# Mutating a minibinder against a DUF5643 domain-containing protein

The target is a DUF5643 domain-containing protein from an unclassified Paraclostridium.

Target sequence: MNGEWVFEFKTDRKDLELDTKSLKLNQSFELGKDETITLKEYRTNALGPNIIYDRNIHNKDLVSYDIKLLGKDNLGNDVEFYLINANENKGKLTLSNLEENLDKNATELKLVPYAAKQPNTSGKMSDDFKKIGDAFTINLNELK

Starting binder: SQRNLLRLRDRDGKEIANIFFYADGDDARFSFRVGDISFDVDIDGDTARFRAVSPDPPDSEEIAREVAERVFLLLLSQ

The predicted pose of the binder on its target:
């Protein structure tokens, strides 16, 4: 017997007033000849941290890239950021483990950027990640 | 129209779906699957409506609701 359910949600942002702290970023990485990404902002609130990047697409053949940032905080805990959404102009990364936030005592993240090329259609995603840049540091004491 | 990407992940961060769609202003319509559950999504202004269909047992409603809620949260983060 088939089940069928309908769920409706409102996109009214009035109900999402969260105390948000942020800091600016300015690290850029090349994705071959296809695209340049620039990390612009680290943003955090009660829902957890996000890293927002701008896209500068050079090759309009609709190649998409999956992005992740892998590293550690200054306390030795592993830290991983994964892409959660993107459009033609920007993307947003969040922590890979949705039930864990950063250690509240962490003051620094050291991260290495990786990317994987992926098909332009819904379905199976590539897991062939390659390093696309050197390690960089986010100083969490700069949050305001 | 903008081409949009949503990545649905489980509680451990493992990727379970990669959803591409085109939006027309505040409107969009797309479909995806997680396991045996099919979802049709209709975004009309400030409302996102998910229709889930499954051939299967009582836990399917709870799973479908959780998936719909997670996709909705991803839509909000755009």
């Amino acid at each position: 017997m088939n089940g069928e359910w309908v769920f409706e949600f409102k996109t009214d942002r009035k109900d999402l007033e969260l105390d948000t702290k942020s800091l600016k970023l300015n690290q850029s990485f090349e994705l071959g000849k296809d695209e340049t990404i620039t990390l612009k902002e680290y943003r955090t609130n009660a829902l957890g941290p996000n890293i927002i990047y701008d896209r500068n697409i050079h090759n309009k053949d609709l190649v998409s890239y999956d992005i992740k940032l892998l590293g550690k905080d200054n306390l030795g805990n592993d830290v991983e950021f994964y892409l959660i959404n993107a459009n033609e102009n920007k993307g947003k990364l969040t922590l890979s483990n949705l039930e864990e936030n950063l250690d509240k005592n962490a003051t620094e993240l050291k991260l290495v950027p990786y990317a994987a090329k992926q098909p332009n259609t819904s379905g199976k995603m590539s897991d062939d990640f390659k390093k696309i840049g050197d390690a960089f540091t986010i100083n969490l004491n700069e949050l305001k | 129209s903008q081409r949009n990407l949503l990545r649905l992940r489980d509680r451990d961060g493992k990727e379970i779906a990669n959803i591409f769609f085109y939006a027309d202003g505040d409107d969009a319509r797309f479909s995806f699957r997680v396991g045996d559950i099919s979802f049709d999504v209709d975004i009309d202004g400030d409302t996102a409506r998910f229709r889930a269909v499954s051939p299967d047992p009582p836990d399917s409603e709870e799973i479908a609701r959780e998936v719909a809620e997670r996709v909705f949260l991803l839509l909000l983060s755009q």

All structures and binding outcomes here are computed predictions, with no measurements behind them.

## A48V

Problem: Does A48V improve the predicted fit to the target?

Solution: No, predicted binding is essentially unchanged, so the starting binder remains the working design. Its strand residue Ala48 pairs with target Phe9 through backbone hydrogen bonds, which valine makes equally well.

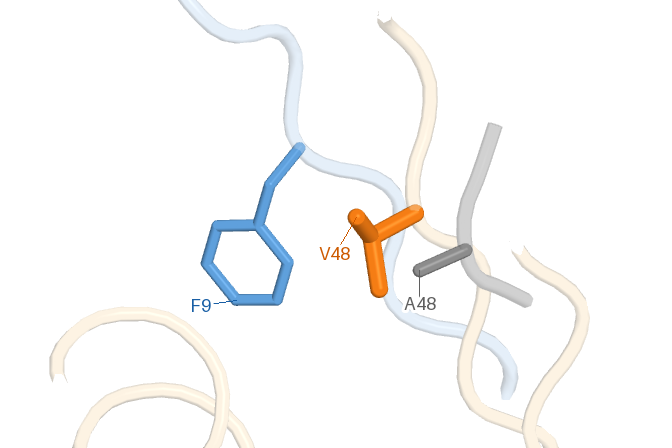
A48V beside target Phe9, with the old side chain gray, the new one orange and target residues blue. Only one of the repeated predictions is pictured each time, with dashes for its possible hydrogen bonds; the text follows the consensus of the predictions, so the two can differ.

## L5Y/R49T/S60D

Problem: What does L5Y/R49T/S60D do to predicted affinity?

Solution: Nothing meaningful, and the mutant is set aside. Binder Tyr5 keeps the backbone pairing with target Ala86, adds packing around Leu83 and hydrogen-bonds to Gln118. Binder Thr49, however, loses arginine's salt bridge to target Glu8, while Asp60 rests against target Trp5 as serine did. Gain and loss may cancel.

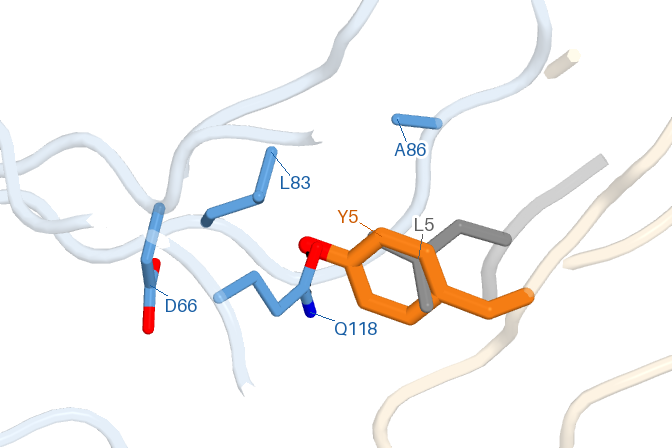
L5Y with target Asp66, Leu83, Ala86 and Gln118.

## D46E

Problem: Does D46E give the target a stronger predicted partner?

Solution: No, an equivalent one, so Asp46 stays. This binder loop residue holds target Thr11 through its backbone, and the main pairing survives the longer side chain.

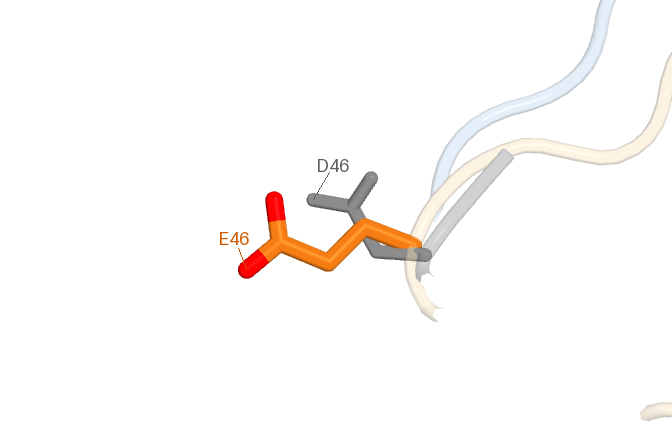
D46E, with the old binder laid onto the new pose and no target residue close enough to draw.

## L5V/A48N

Problem: Is L5V/A48N predicted to enhance affinity, reduce it or leave it alone?

Solution: It reduces predicted affinity and is dropped. Both binder positions paired with target strands, at Ala86 and Phe9, but the mutant cannot be placed reliably. Asparagine's poor suitability for strands may matter, though neither mutation is tested alone.

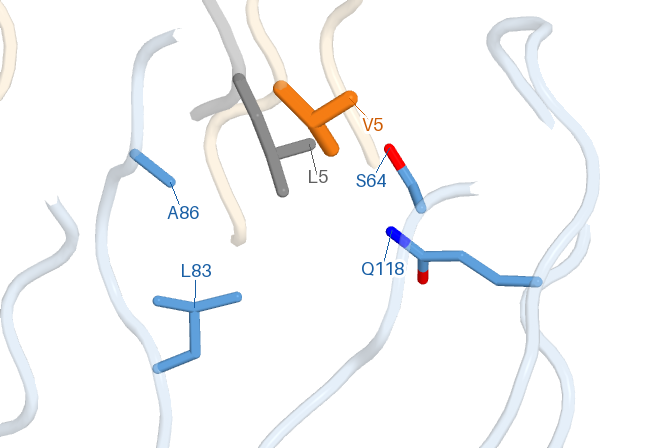
L5V laid onto the earlier pose, with target Ser64, Leu83, Ala86 and Gln118.

## A52V/S54Y/E61D

Problem: Would A52V/S54Y/E61D be a predicted gain or loss for binding?

Solution: A loss, and it is discarded. All three original binder residues meet target Trp5: Ala52 pairs with its backbone, Ser54 packs against it and helix residue Glu61 hydrogen-bonds to it. The mutant's position is uncertain, but larger strand residues might crowd the ring, and aspartate might fall short of it.

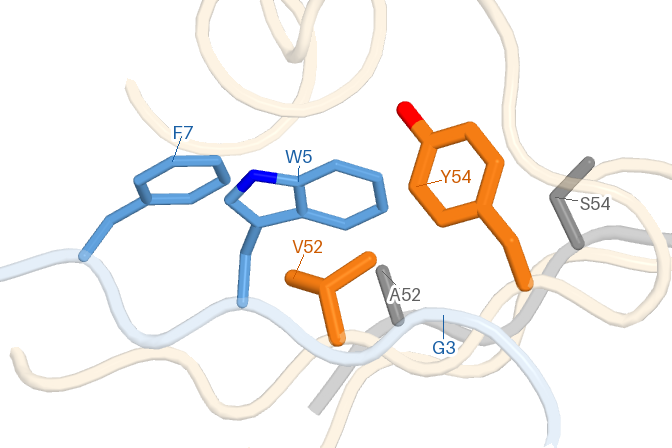
S54Y and A52V with target Gly3, Trp5 and Phe7.

## R11K

Problem: Is the R11K mutant a gain, a loss or neutral for predicted binding?

Solution: Neutral, so Arg11 stays. The binder loop's salt bridge to target Glu99 becomes simple contact, suggesting that this bridge contributes little.

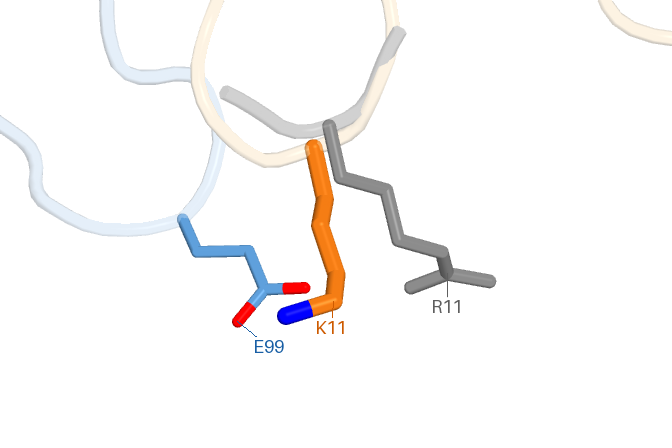
R11K beside target Glu99.

## N18Y/I19S/D46E

Problem: Does N18Y/I19S/D46E improve predicted complementarity?

Solution: No, predicted binding is about the same, and nothing is kept. Binder Tyr18 trades a hydrogen bond to target Ser122 for packing against Met125. Binder position 19 has no lasting contact either way, and Glu46 still pairs with target Thr11, though near the like charge of Asp12.

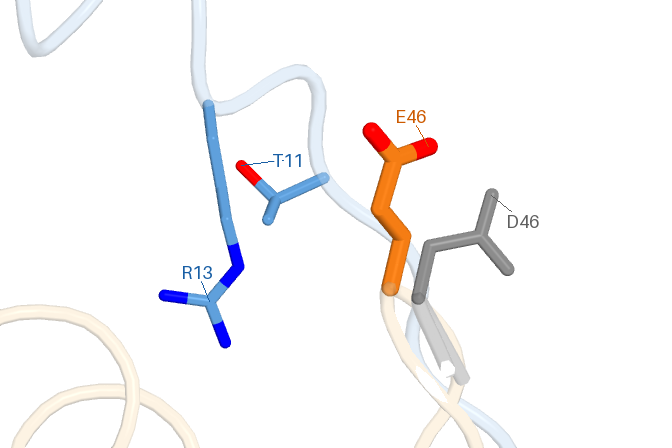
D46E with target Thr11 and Arg13, the old binder laid onto the new pose.

## D46N/F72Q/S77Y

Problem: How does D46N/F72Q/S77Y affect predicted affinity?

Solution: It raises it, and this becomes the working design. Binder Asn46 keeps its pairing with target Thr11 and adds a hydrogen bond to Arg13. On the binder helix, Gln72 still touches target Phe9 but leaves Lys10. Binder Tyr77 gives up serine's backbone bond to target Lys92, covers Leu16 and Leu47, and hydrogen-bonds to Asn45. A ring with a polar tip plausibly suits this mixed surface, but the credit cannot be divided.

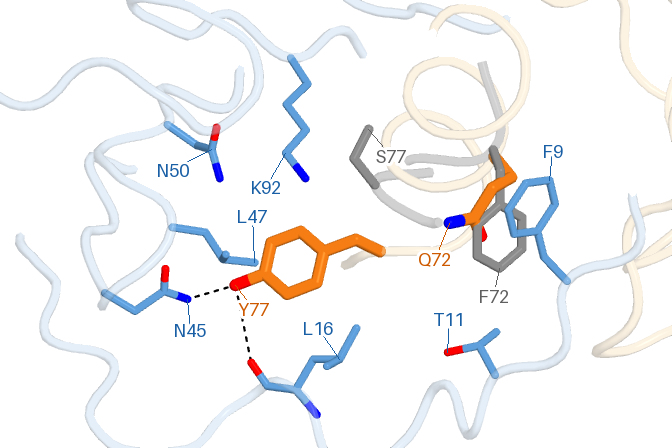
S77Y and F72Q with target Phe9, Thr11, Leu16, Asn45, Leu47, Asn50 and Lys92.

## I19S/D26S/N46S

Problem: Is I19S/D26S/N46S expected to make a stronger partner for the target?

Solution: No, a weaker one, and it is dropped. Binder loop residues Asp26 and Asn46 held target Arg13 by a salt bridge and a hydrogen bond, and the serines keep neither. That seems a likelier cause than binder Ser19, which only grazes target Ser122 and was tolerated earlier.

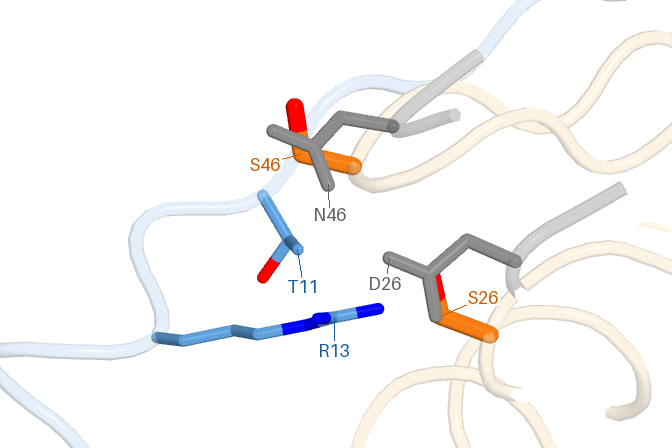
N46S and D26S with target Thr11 and Arg13.

## R51H/A64L/R70T

Problem: Is R51H/A64L/R70T enhancing, reducing or neutral for predicted affinity?

Solution: Reducing, so the working design stands. Binder strand residue Arg51 forms a salt bridge with target Glu4, whereas the mostly uncharged histidine offers only a hydrogen bond. On the helix, Leu64 adds contact with target Trp5 and Thr70 reaches target Leu98, apparently without compensating.

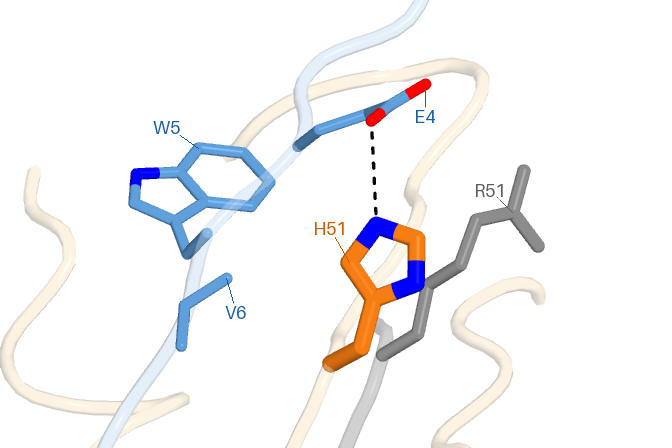
R51H with target Glu4, Trp5 and Val6.

## L6H/R51E

Problem: Would predicted binding gain or lose from L6H/R51E?

Solution: It loses heavily, and the mutant is discarded. Binder Leu6 only brushed target Ile84 and Asn85, while Arg51 was paired with target Glu4. No dependable complex emerges. Repulsion between the two glutamates is a reasonable inference, although His6 may contribute.

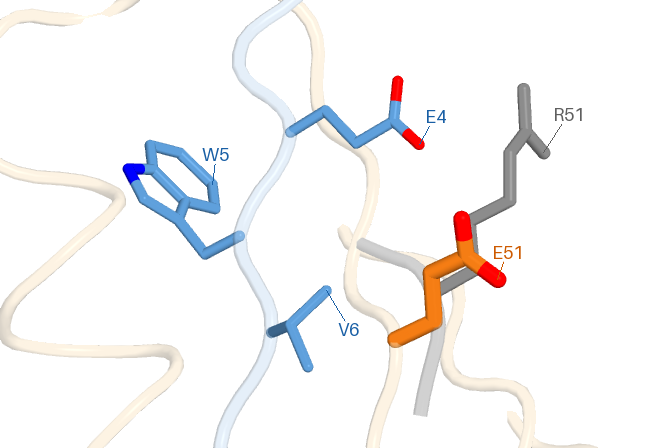
R51E with target Glu4, Trp5 and Val6.

## L5F/L73R/L74A

Problem: Should L5F/L73R/L74A be labelled gain, loss or neutral for predicted binding?

Solution: Gain, and all three mutations carry forward. Binder Phe5 retains the pairing with target Ala86 and spreads over Leu83, Asn85 and Gln118. On the helix, Arg73 newly reaches target Leu47, and Ala74 still touches target Ile84 while adding a backbone bond to Lys92. The ring may help, but tyrosine packed similarly in a neutral mutant, so the helix changes could matter too.

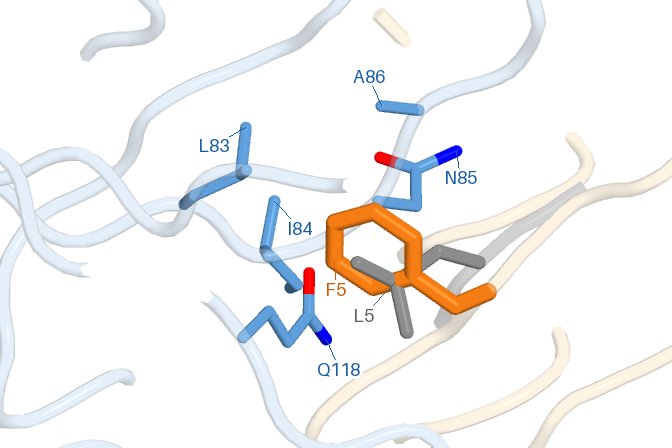
L5F with target Leu83, Ile84, Asn85, Ala86 and Gln118.

## N4Q

Problem: Does N4Q improve the modelled interface?

Solution: Yes, predicted binding improves, and Gln4 joins the working design. Its own contacts explain little, since both amides merely skim target Ala86 and Asn87. The effect may be indirect: binder Phe5 now reaches target Leu62 and Met125, and binder Arg7 hydrogen-bonds to the backbone of target Leu83.

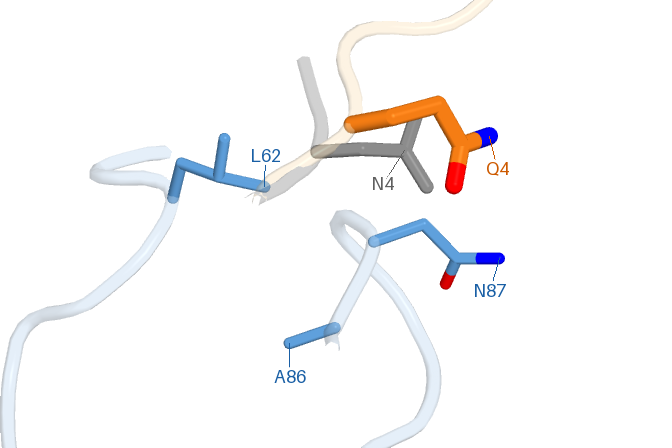
N4Q with target Leu62, Ala86 and Asn87.

## P57M/L75P

Problem: What happens to predicted affinity with P57M/L75P?

Solution: It falls sharply, and the mutant is dropped. Binder loop residue Pro57 had no persistent contact and Leu75 hardly met target Asn85, so lost contacts explain little. The mutant has no trustworthy placement; proline, lacking a backbone NH, may disrupt the helix at position 75.

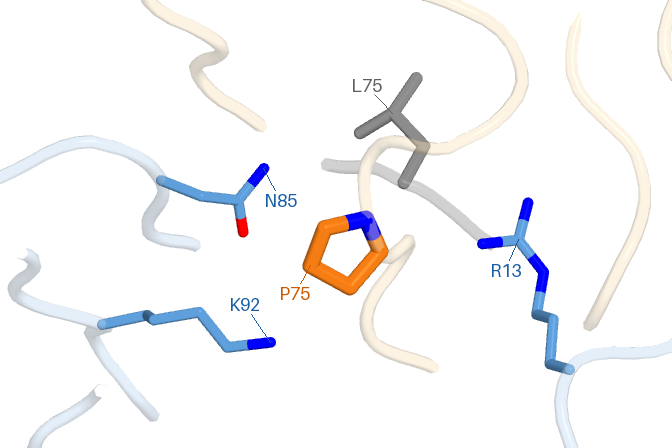
L75P with target Arg13, Asn85 and Lys92.

## F20M/R70H/L75V

Problem: Does the target get a stronger predicted partner in F20M/R70H/L75V?

Solution: No, a much weaker one, which is discarded. Binder strand residue Phe20 packs against target Leu62; methionine does not, and binder Arg3 and Phe5 lose that leucine too. On the helix, His70 gains target Leu98 and Val75 remains peripheral. Uncovering Leu62 may be costly, though valine is also a poor helix former.

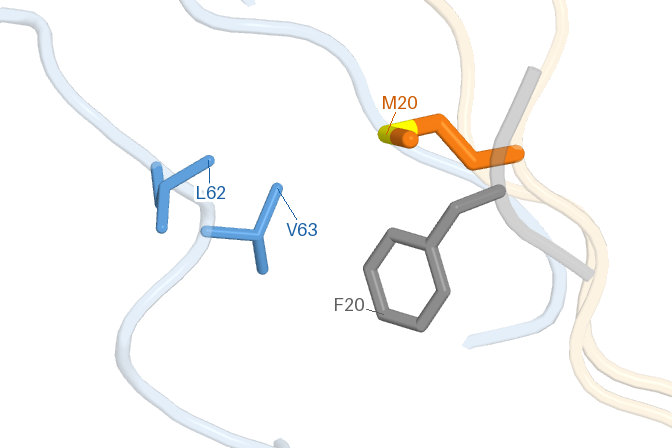
F20M with target Leu62 and Val63.

## E15V/N18D

Problem: Does E15V/N18D count as enhancing, reducing or neutral for predicted affinity?

Solution: Enhancing, and it becomes the working design. Direct contacts do not explain why: binder Glu15 and Asn18 only grazed the target around Met125, Val15 makes no lasting contact and Asp18 just skims target Ser122. Elsewhere, binder Arg9 gains a salt bridge to target Asp66 and Arg7 a hydrogen bond to target Gln118. Moving negative charge away from Asp66, which Glu15 approached in the starting design, may help.

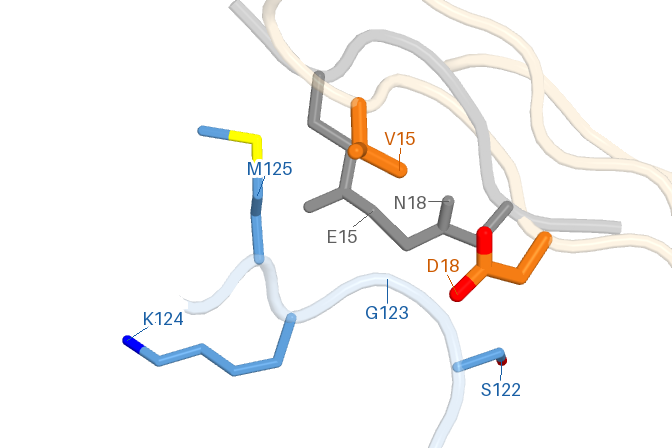
N18D and E15V with target Ser122, Gly123, Lys124 and Met125.

## A52D

Problem: Is A52D a predicted gain or loss?

Solution: A large loss, so Ala52 stays. This binder residue pairs with the backbone of target Trp5, near Phe7. The mutant cannot be positioned with confidence, but aspartate probably puts a charge among aromatic rings and weakens the strand.

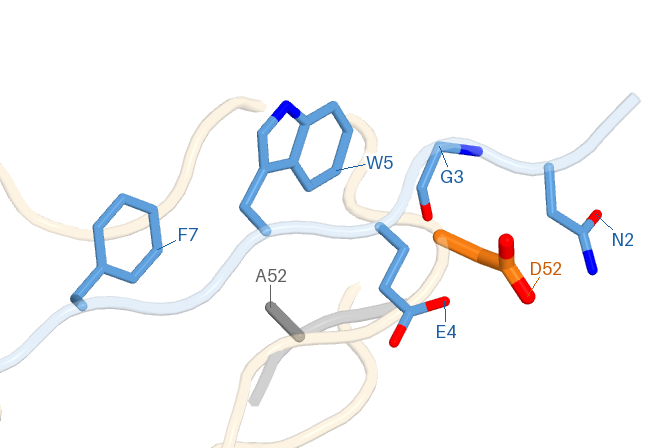
A52D laid onto the earlier pose, with target Asn2, Gly3, Glu4, Trp5 and Phe7.

## R9K/D18Q

Problem: Which label fits predicted binding for R9K/D18Q: gain, loss or neutral?

Solution: Loss, and it is not kept. Binder Lys9 still packs against target Tyr82 but loses the salt bridge to Asp66, perhaps because it lacks arginine's reach. Binder position 18 remains marginal, brushing target Gln118 instead of Ser122, though its lost charge could also matter.

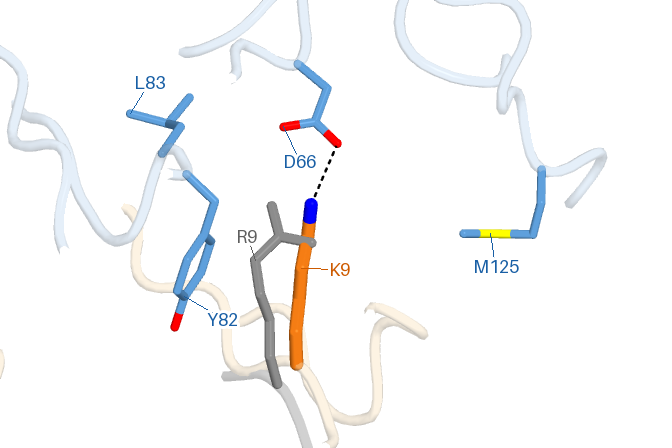
R9K with target Asp66, Tyr82, Leu83 and Met125.

## What the target wants

The best design carries N4Q/L5F/E15V/N18D/D46N/F72Q/L73R/L74A/S77Y and is predicted to bind far better than the start, with a confidently modelled interface.

Final binder: SQRQFLRLRDRDGKVIADIFFYADGDDARFSFRVGDISFDVDIDGNTARFRAVSPDPPDSEEIAREVAERVQRALLYQ

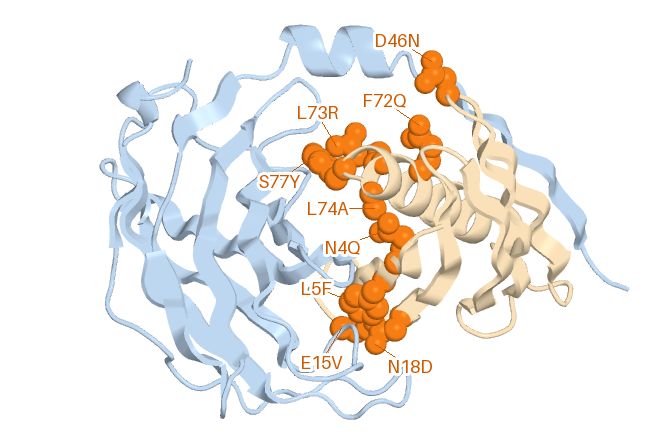
The final complex, with the target pale blue, the binder pale orange and side chains that differ from the start as orange spheres.

The predictions favor backbone pairing along two target strands. Binder positions 46, 48, 50, 52 and 54 run beside target Gly3 to Thr11, while binder positions 5 and 7 pair with target Ala86 and Ile84. Binder Phe50 and the helix cover target Trp5, Phe7 and Phe9, with small residues retained at 52 and 54.

They also favor aromatic binder residues at 5 and 20 against target Leu62, and at 77 against target Leu47. Binder arginines at 7 and 9 suit target Asp66, as Arg51 suits target Glu4, while binder Asp26 and Asn46 suit the loop around target Arg13. Binder Gln4 appears to help indirectly. Many of these preferences rest on combined mutations.

The clearest thing to avoid is aspartate at binder position 52. Combined mutants also argue against glutamate at 51, proline in the helix, and giving up Phe20 or Arg9.